# Design review of a minibinder against MsrB

The target was peptide methionine sulfoxide reductase MsrB from Synechococcus sp.

Target sequence: MDRTIDDPVEASENDWRSKLTPEQFRITREGGTERAFTGAYWNHKGDGMYRCICCGAELFRSDRKFDSGTGWPSFWEGVNPEAIRTIQDVSHGMVRTEIRCAKCDSHLGHVFQDSPTPTGLRYCVNSASLDFKDKT

Starting binder sequence: QPLTKKEKAKLFFLYYVKNGEMTIKQYRIVLKKHYGYTDKQVDQFLEEIKKEYPEEYKEAEEHENQ

Predicted starting complex, target first:
Amino acid sequence: MDRTIDDPVEASENDWRSKLTPEQFRITREGGTERAFTGAYWNHKGDGMYRCICCGAELFRSDRKFDSGTGWPSFWEGVNPEAIRTIQDVSHGMVRTEIRCAKCDSHLGHVFQDSPTPTGLRYCVNSASLDFKDKT
Amino acid sequence: QPLTKKEKAKLFFLYYVKNGEMTIKQYRIVLKKHYGYTDKQVDQFLEEIKKEYPEEYKEAEEHENQ
């Protein structure tokens, strides 16, 4: 069965495809964006930790979450400086900064310097990239 | 050179609304809640988008009907 896969990258992506729903895979491994106002967490108010849906790494605390009005979950700070990896994304005459899970390279969304938050930042994240765990 | 609020809102339309990741009805909500526009300003802004990006606006409208 697995002998037909000889590309290490494709073999790794087949593992993710079997563990994730198609939508989760499309977003986390293929860089997609969930439709606004449809995800589990855009208006979620629970107290706890948002973890990477792929690898379980802690990414965002609930007390850093705010309502950005965009239809996607938004945070003003990651759990620590090493949890979130950033990559420059240049398209349509705009420079955006893509954010990924530093542990497993899952696509999370983008970060913008456009909000009146303690850091001035808005981490705009796909709910499909996150798995919320209650504080308790 | 920093982008103005209006320029950011236009790029938001091109990135998310044109391709159906957000409907035009939802975009009106974003213009008010995220960008701070009044209802009248939203109407005026959408007319600007329709004039400036007519094909893109038509594409967004096609997603709205799905």

All structures and outcomes here were computed predictions, and none was checked by experiment.

## Design 1: Y15Q/N19L

In the binder's first helix, Y15 lay against target M94 and R96, while N19 had no stable partner. In the predictions, Y15Q/N19L appeared to be neutral for binding, and the starting sequence remained the incumbent. The variant could not be placed reliably on the target, so no contacts were available to explain the result.

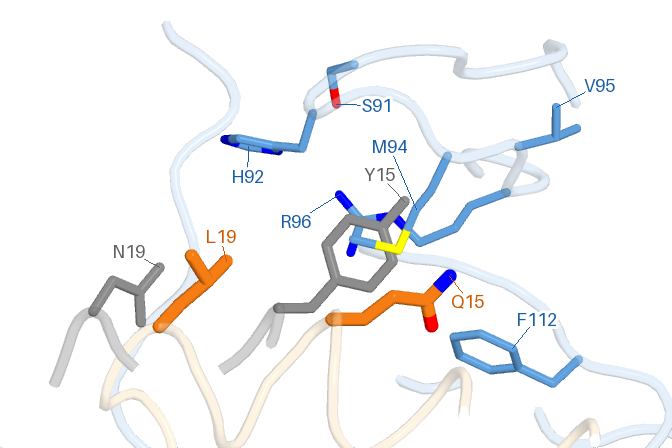
Y15Q/N19L near target H92, M94, R96 and F112, with old side chains in gray, new ones in orange and target residues in blue. Throughout, dashed lines are the polar contacts of just the one model drawn; the discussion ignores those that don't recur across predictions.

## Design 2: Y16H/N19L

This design paired the same swap at the unengaged N19 with one at binder Y16, which rested on target W72. Carrying Y16H/N19L, the binder was predicted to interact more strongly than the incumbent, and both swaps were kept.

H16 touched target F112 as well as W72, and L19 settled against target H92 and M94. Nearby, the backbone of binder Y15 gained a hydrogen bond to target R96, and binder E21 reached W72. The smaller ring may have fitted better among the aromatics while leucine covered the methionine, but neither swap was tested alone.

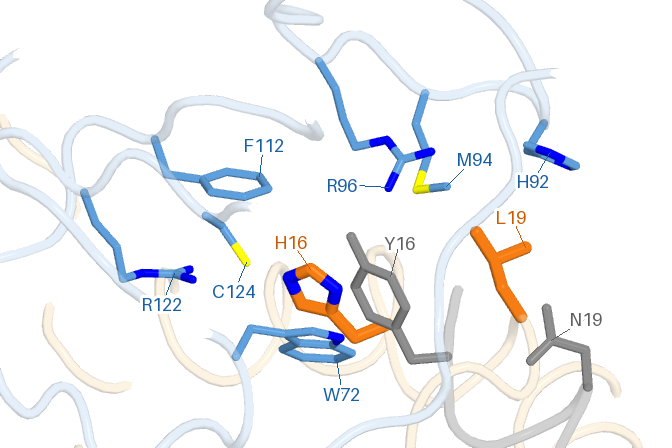
Y16H/N19L with target W72, H92, M94, R96 and F112.

## Design 3: V30T

V30, in the binder's second helix, sat against target T70. The V30T variant was expected to bind slightly more weakly than the incumbent and was set aside.

T30 contacted target G69 instead and hydrogen-bonded to its backbone. Binder H16 gained a bond to target R122, but binder E21 and Q26 lost theirs to target T33 and A36. Threonine is close to valine in size, so the small cost may have come from trading a nonpolar contact for a polar one.

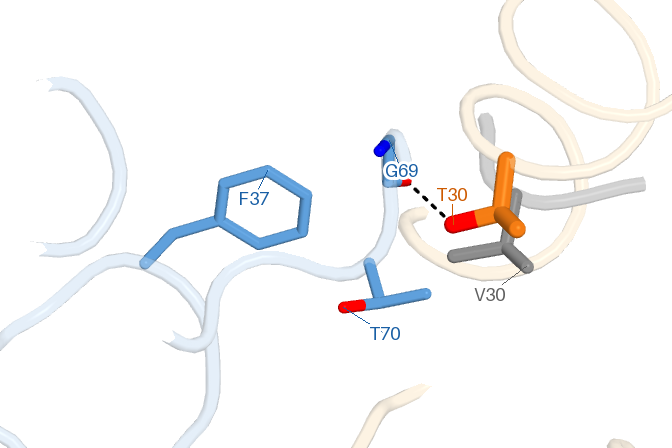
V30T beside target F37, G69 and T70.

## Design 4: L14V

Binder L14, in the first helix, only grazed target M94. The L14V swap left predicted affinity about the same, and the incumbent stood. V14 made fuller contact with M94 to no evident benefit, which suggested that this position contributed little.

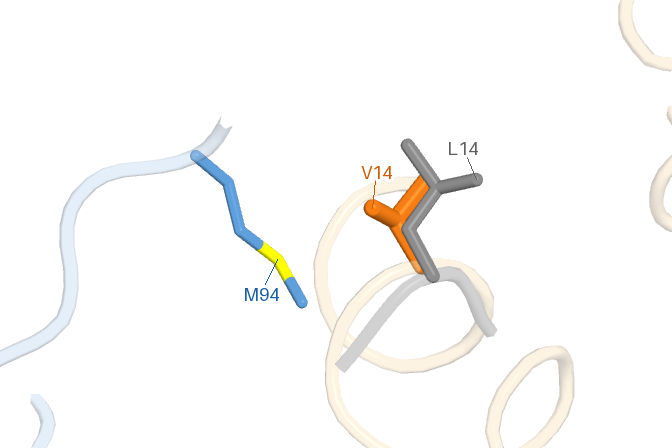
L14V next to target M94.

## Design 5: G20W/H34L

Binder G20, in the loop after the first helix, brushed target R35, and H34, in the second helix, hydrogen-bonded to the backbone of target S68. Against the incumbent, G20W/H34L came out weaker in predicted binding and was dropped.

W20 bonded to R35 through its backbone, while L34 touched S68 without the hydrogen bond. Binder K33 gained a salt bridge to target D67, but binder Y15 and Q26 lost their bonds to target R96 and A36. Losing either a flexible glycine or a polar side chain at 34 could have been responsible.

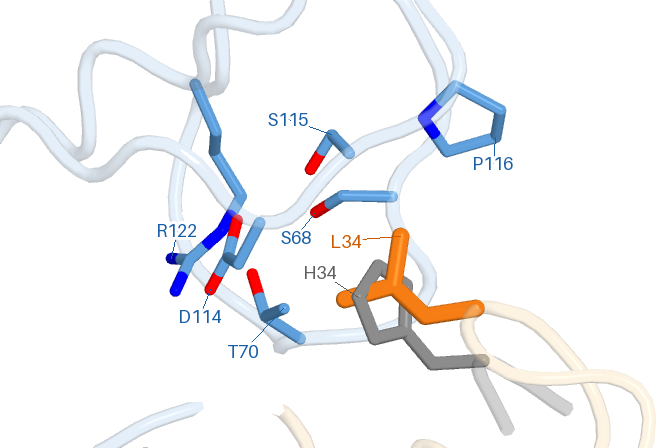
H34L among target S68, T70, D114, S115 and R122.

## Design 6: H16Y/Q26W

Binder H16 lay against target W72 and F112. Q26, in the second helix, touched target F37 and bonded to the backbone of target A36. As modelled, H16Y/Q26W appeared to compromise binding severely, and it was rejected.

No reliable bound arrangement emerged. Both swaps added bulk at contact positions, so crowding was plausible, though their shares of the loss could not be separated.

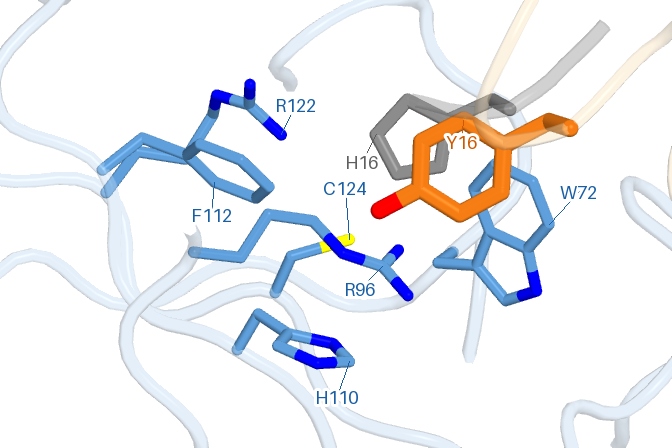
H16Y with target W72, R96, F112 and R122.

## Design 7: L19S/E21L

Binder L19 covered target H92 and M94. Loop residue E21 touched target T33 and W72, hydrogen-bonded to T33, and paired its backbone with that of target A36. With L19S/E21L, the computed interaction roughly matched that of the incumbent, which stayed.

S19 made no lasting contact, although binder L11 now reached M94. L21 still touched T33 and W72 and kept the backbone bond. Neither leucine at 19 nor a charge at 21 seemed essential, unless one swap had offset the other.

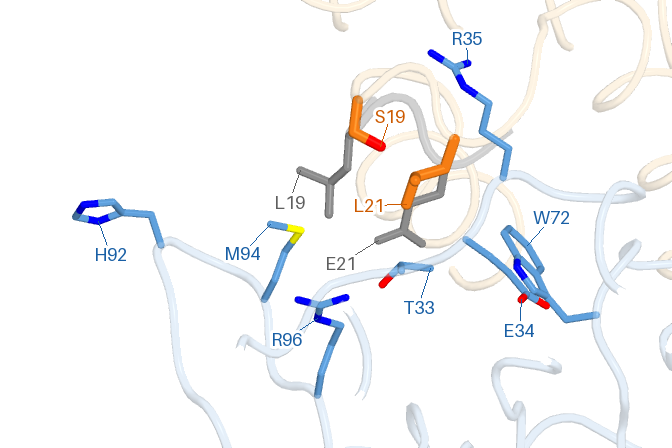
L19S/E21L with target T33, W72, H92 and M94.

## Design 8: H16D

Here the only change was at binder H16, the partner of target W72 and F112. The H16D variant was expected to bind more weakly than the incumbent and was not kept.

D16 retained W72 but lost F112, and the bonds from binder Y15 to target R96 and from binder Q26 to target A36 disappeared. A short, charged carboxylate was probably a poor substitute for a ring against two aromatic side chains.

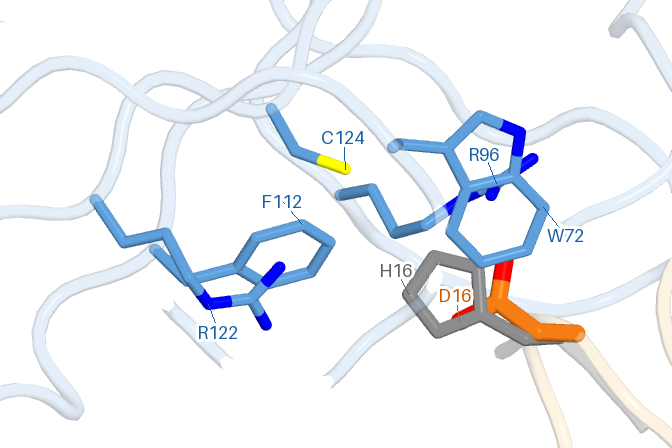
H16D beside target W72, R96 and F112.

## Design 9: Y15D/H34T

Binder Y15 lay across target M94, R96 and F112. It bonded to the backbone of target V95 and, through its own backbone, to R96. Binder H34 bonded to the backbone of target S68. The Y15D/H34T swaps spared predicted affinity without displacing the incumbent.

D15 kept the R96 bond and the contacts with R96 and F112, and T34 preserved the S68 bond, though binder V30 left target T70. The retained hydrogen bonds may explain why smaller side chains sufficed.

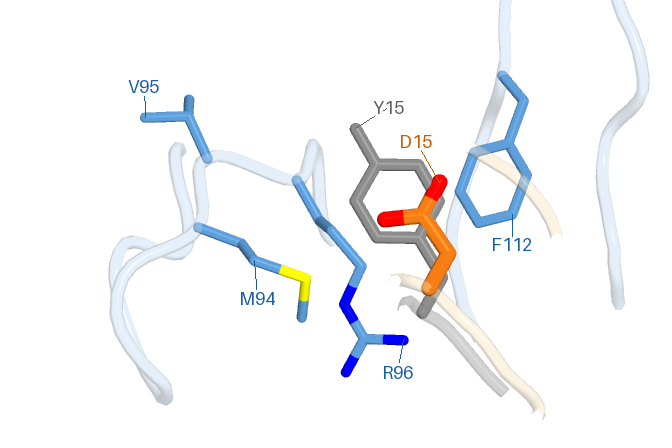
Y15D with target M94, V95, R96 and F112.

## Design 10: K8Y/Y15Q

In the binder's first helix, K8 touched target D114, and Y15 spanned target M94, R96 and F112. Relative to the incumbent, K8Y/Y15Q was about equivalent in modelled binding and was not adopted.

Y8 stayed on D114 and added a bond to the backbone of target Q113. Q15 touched the same side chains as the tyrosine but lacked its hydrogen bonds. Gains and losses may have cancelled, and position 15 again seemed not to need a ring.

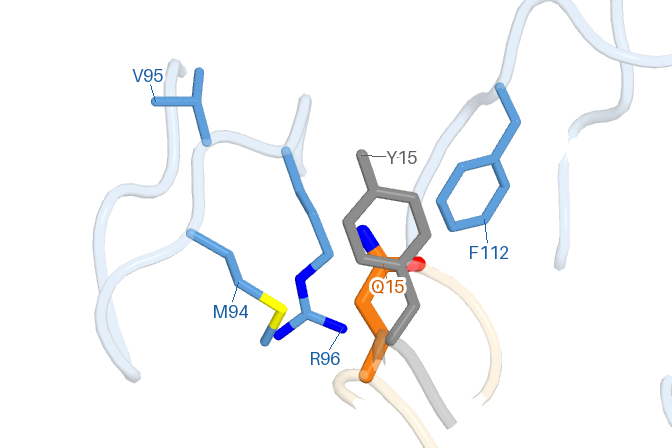
Y15Q against target M94, V95, R96 and F112.

## Design 11: K8Y/V30I

Binder K8, next to target D114, changed this time with V30, which rested on target T70. In the calculations, K8Y/V30I appeared to compromise binding, so the incumbent held.

Y8 still touched D114, but I30 only skimmed target F37, G69 and T70. As with V30T, binder E21 and Q26 lost their bonds to target T33 and A36. Because K8Y had been tolerated in design 10, a poorer fit of isoleucine was the likelier cause, though it was not isolated.

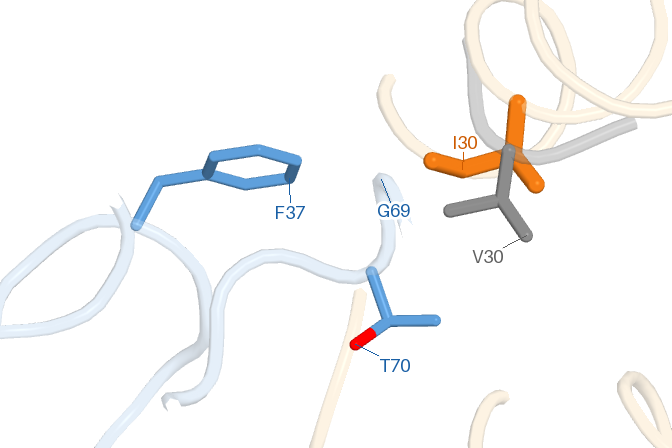
V30I near target F37, G69 and T70.

## Design 12: H34R

Binder H34 met the target through its hydrogen bond to the S68 backbone. Carrying H34R, the binder formed a far stronger predicted interaction and became the incumbent.

R34 kept that bond, lay against target T70, formed a salt bridge with target D114, and hydrogen-bonded to the D114 backbone and to target S115. Arginine's length and multiple donors probably let it tie two target loops together, outweighing any repulsion from nearby target R122.

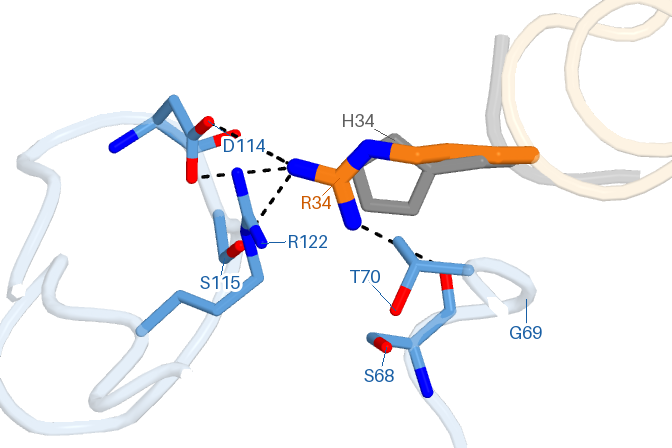
H34R among target S68, T70, D114, S115 and R122.

## Design 13: L19N/R34H

Two binder positions reverted to their starting residues: L19, which covered target H92 and M94, and R34, which linked target S68 to D114 and S115. The L19N/R34H variant was expected to bind far more weakly than the incumbent and was discarded.

N19 found no consistent partner, and H34 held S68 and T70 without reaching D114 or S115. Binder Y15 and H16 also came off target F112. Given design 12, losing arginine probably explained much of the drop, and the leucine's share remained unknown.

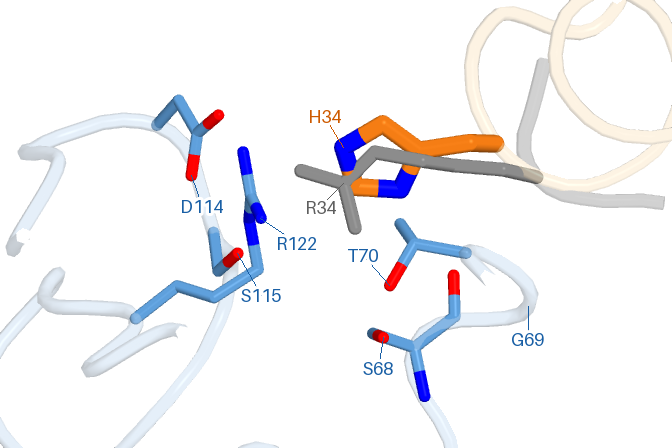
R34H with target S68, T70, D114 and S115.

## Design 14: Y15Q/Q26S

Binder Y15 contacted target M94, R96 and F112, while binder Q26 touched target F37 and bonded to the A36 backbone. The Y15Q/Q26S swaps slightly boosted predicted affinity, and both were carried forward.

Q15 kept F112 and the backbone bond to R96, and S26 kept only F37. Binder I29 now reached F37, and binder R34 touched target G69. Serine may have let the second helix settle closer. Y15Q had appeared in two neutral pairs, but that did not establish Q26S as the source of this small gain.

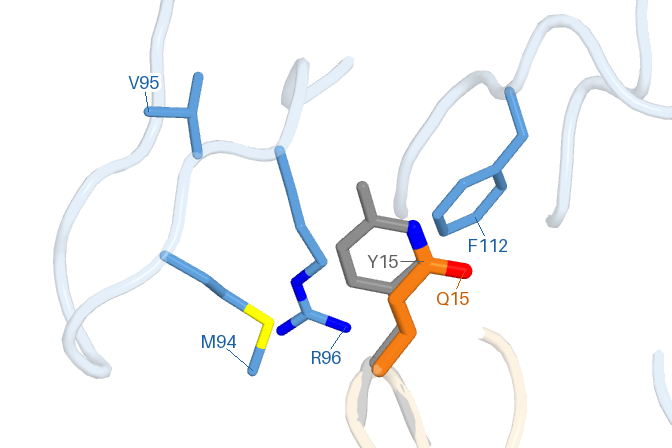
Y15Q alongside target M94, V95, R96 and F112.

## Design 15: H63Y

H63, in the binder's fourth helix, made only glancing contact with target R35. Against the incumbent, H63Y was about equivalent in predicted binding and was not retained.

Y63 lay against R35 and hydrogen-bonded to it through both side chain and backbone. However, binder E21 lost its backbone pairing with target A36, which may have offset the new contacts.

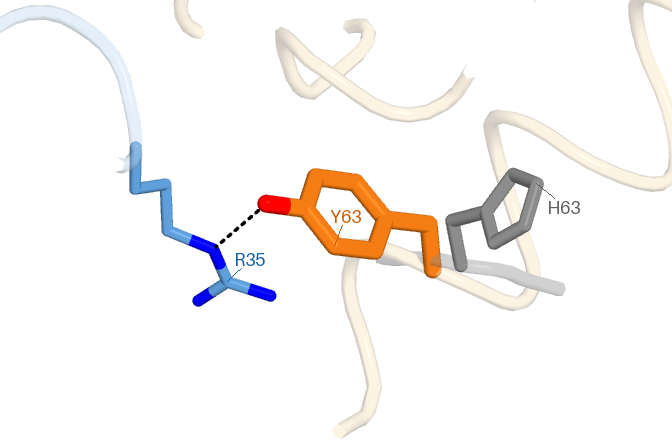
H63Y next to target R35.

## The final design and what the predictions favored

Design 14 was the best overall. It carried Y15Q/Y16H/N19L/Q26S/H34R, had a confidently modelled interface, and was predicted to bind far better than the start.

Final binder sequence: QPLTKKEKAKLFFLQHVKLGEMTIKSYRIVLKKRYGYTDKQVDQFLEEIKKEYPEEYKEAEEHENQ

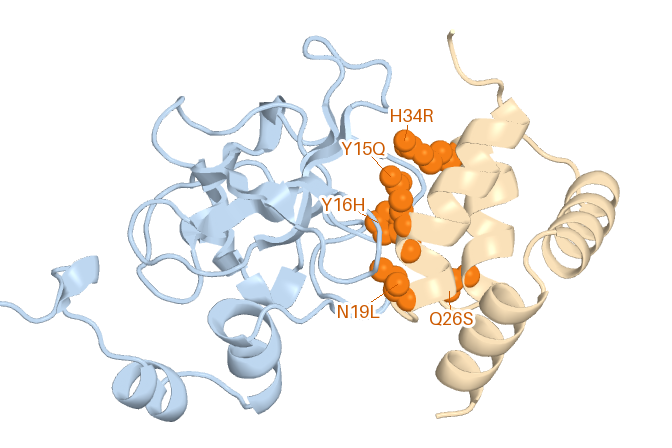
The whole final complex, with the target in pale blue, the binder in pale orange and side chains that differ from the start as orange spheres.

Above all, the predictions favored arginine at binder position 34, where a long, positive side chain joined target S68 to D114 and S115. At 16 they favored histidine, a compact ring against target W72 and F112. It arrived with leucine at 19, on target H92 and M94, although serine at 19 was tolerated in one pair. At 30 they favored a small nonpolar valine against target F37 and T70, with serine at 26 fitting alongside on F37.

Between the helices, binder E21 and M22 lay on target W72, and E21 paired with the target A36 backbone and formed a salt bridge with target R96. Leucine at 21 kept the backbone pairing in a neutral design. Position 15 accepted tyrosine, glutamine or aspartate, and added contacts at 14 and 63 brought no predicted gain.

The predictions argued against aspartate at 16, mildly against threonine at 30, and against giving up R34. G20W/H34L, H16Y/Q26W and K8Y/V30I were also disfavored, which suggested avoiding extra bulk at binder positions 16, 20, 26 and 30, though that evidence came only from paired swaps.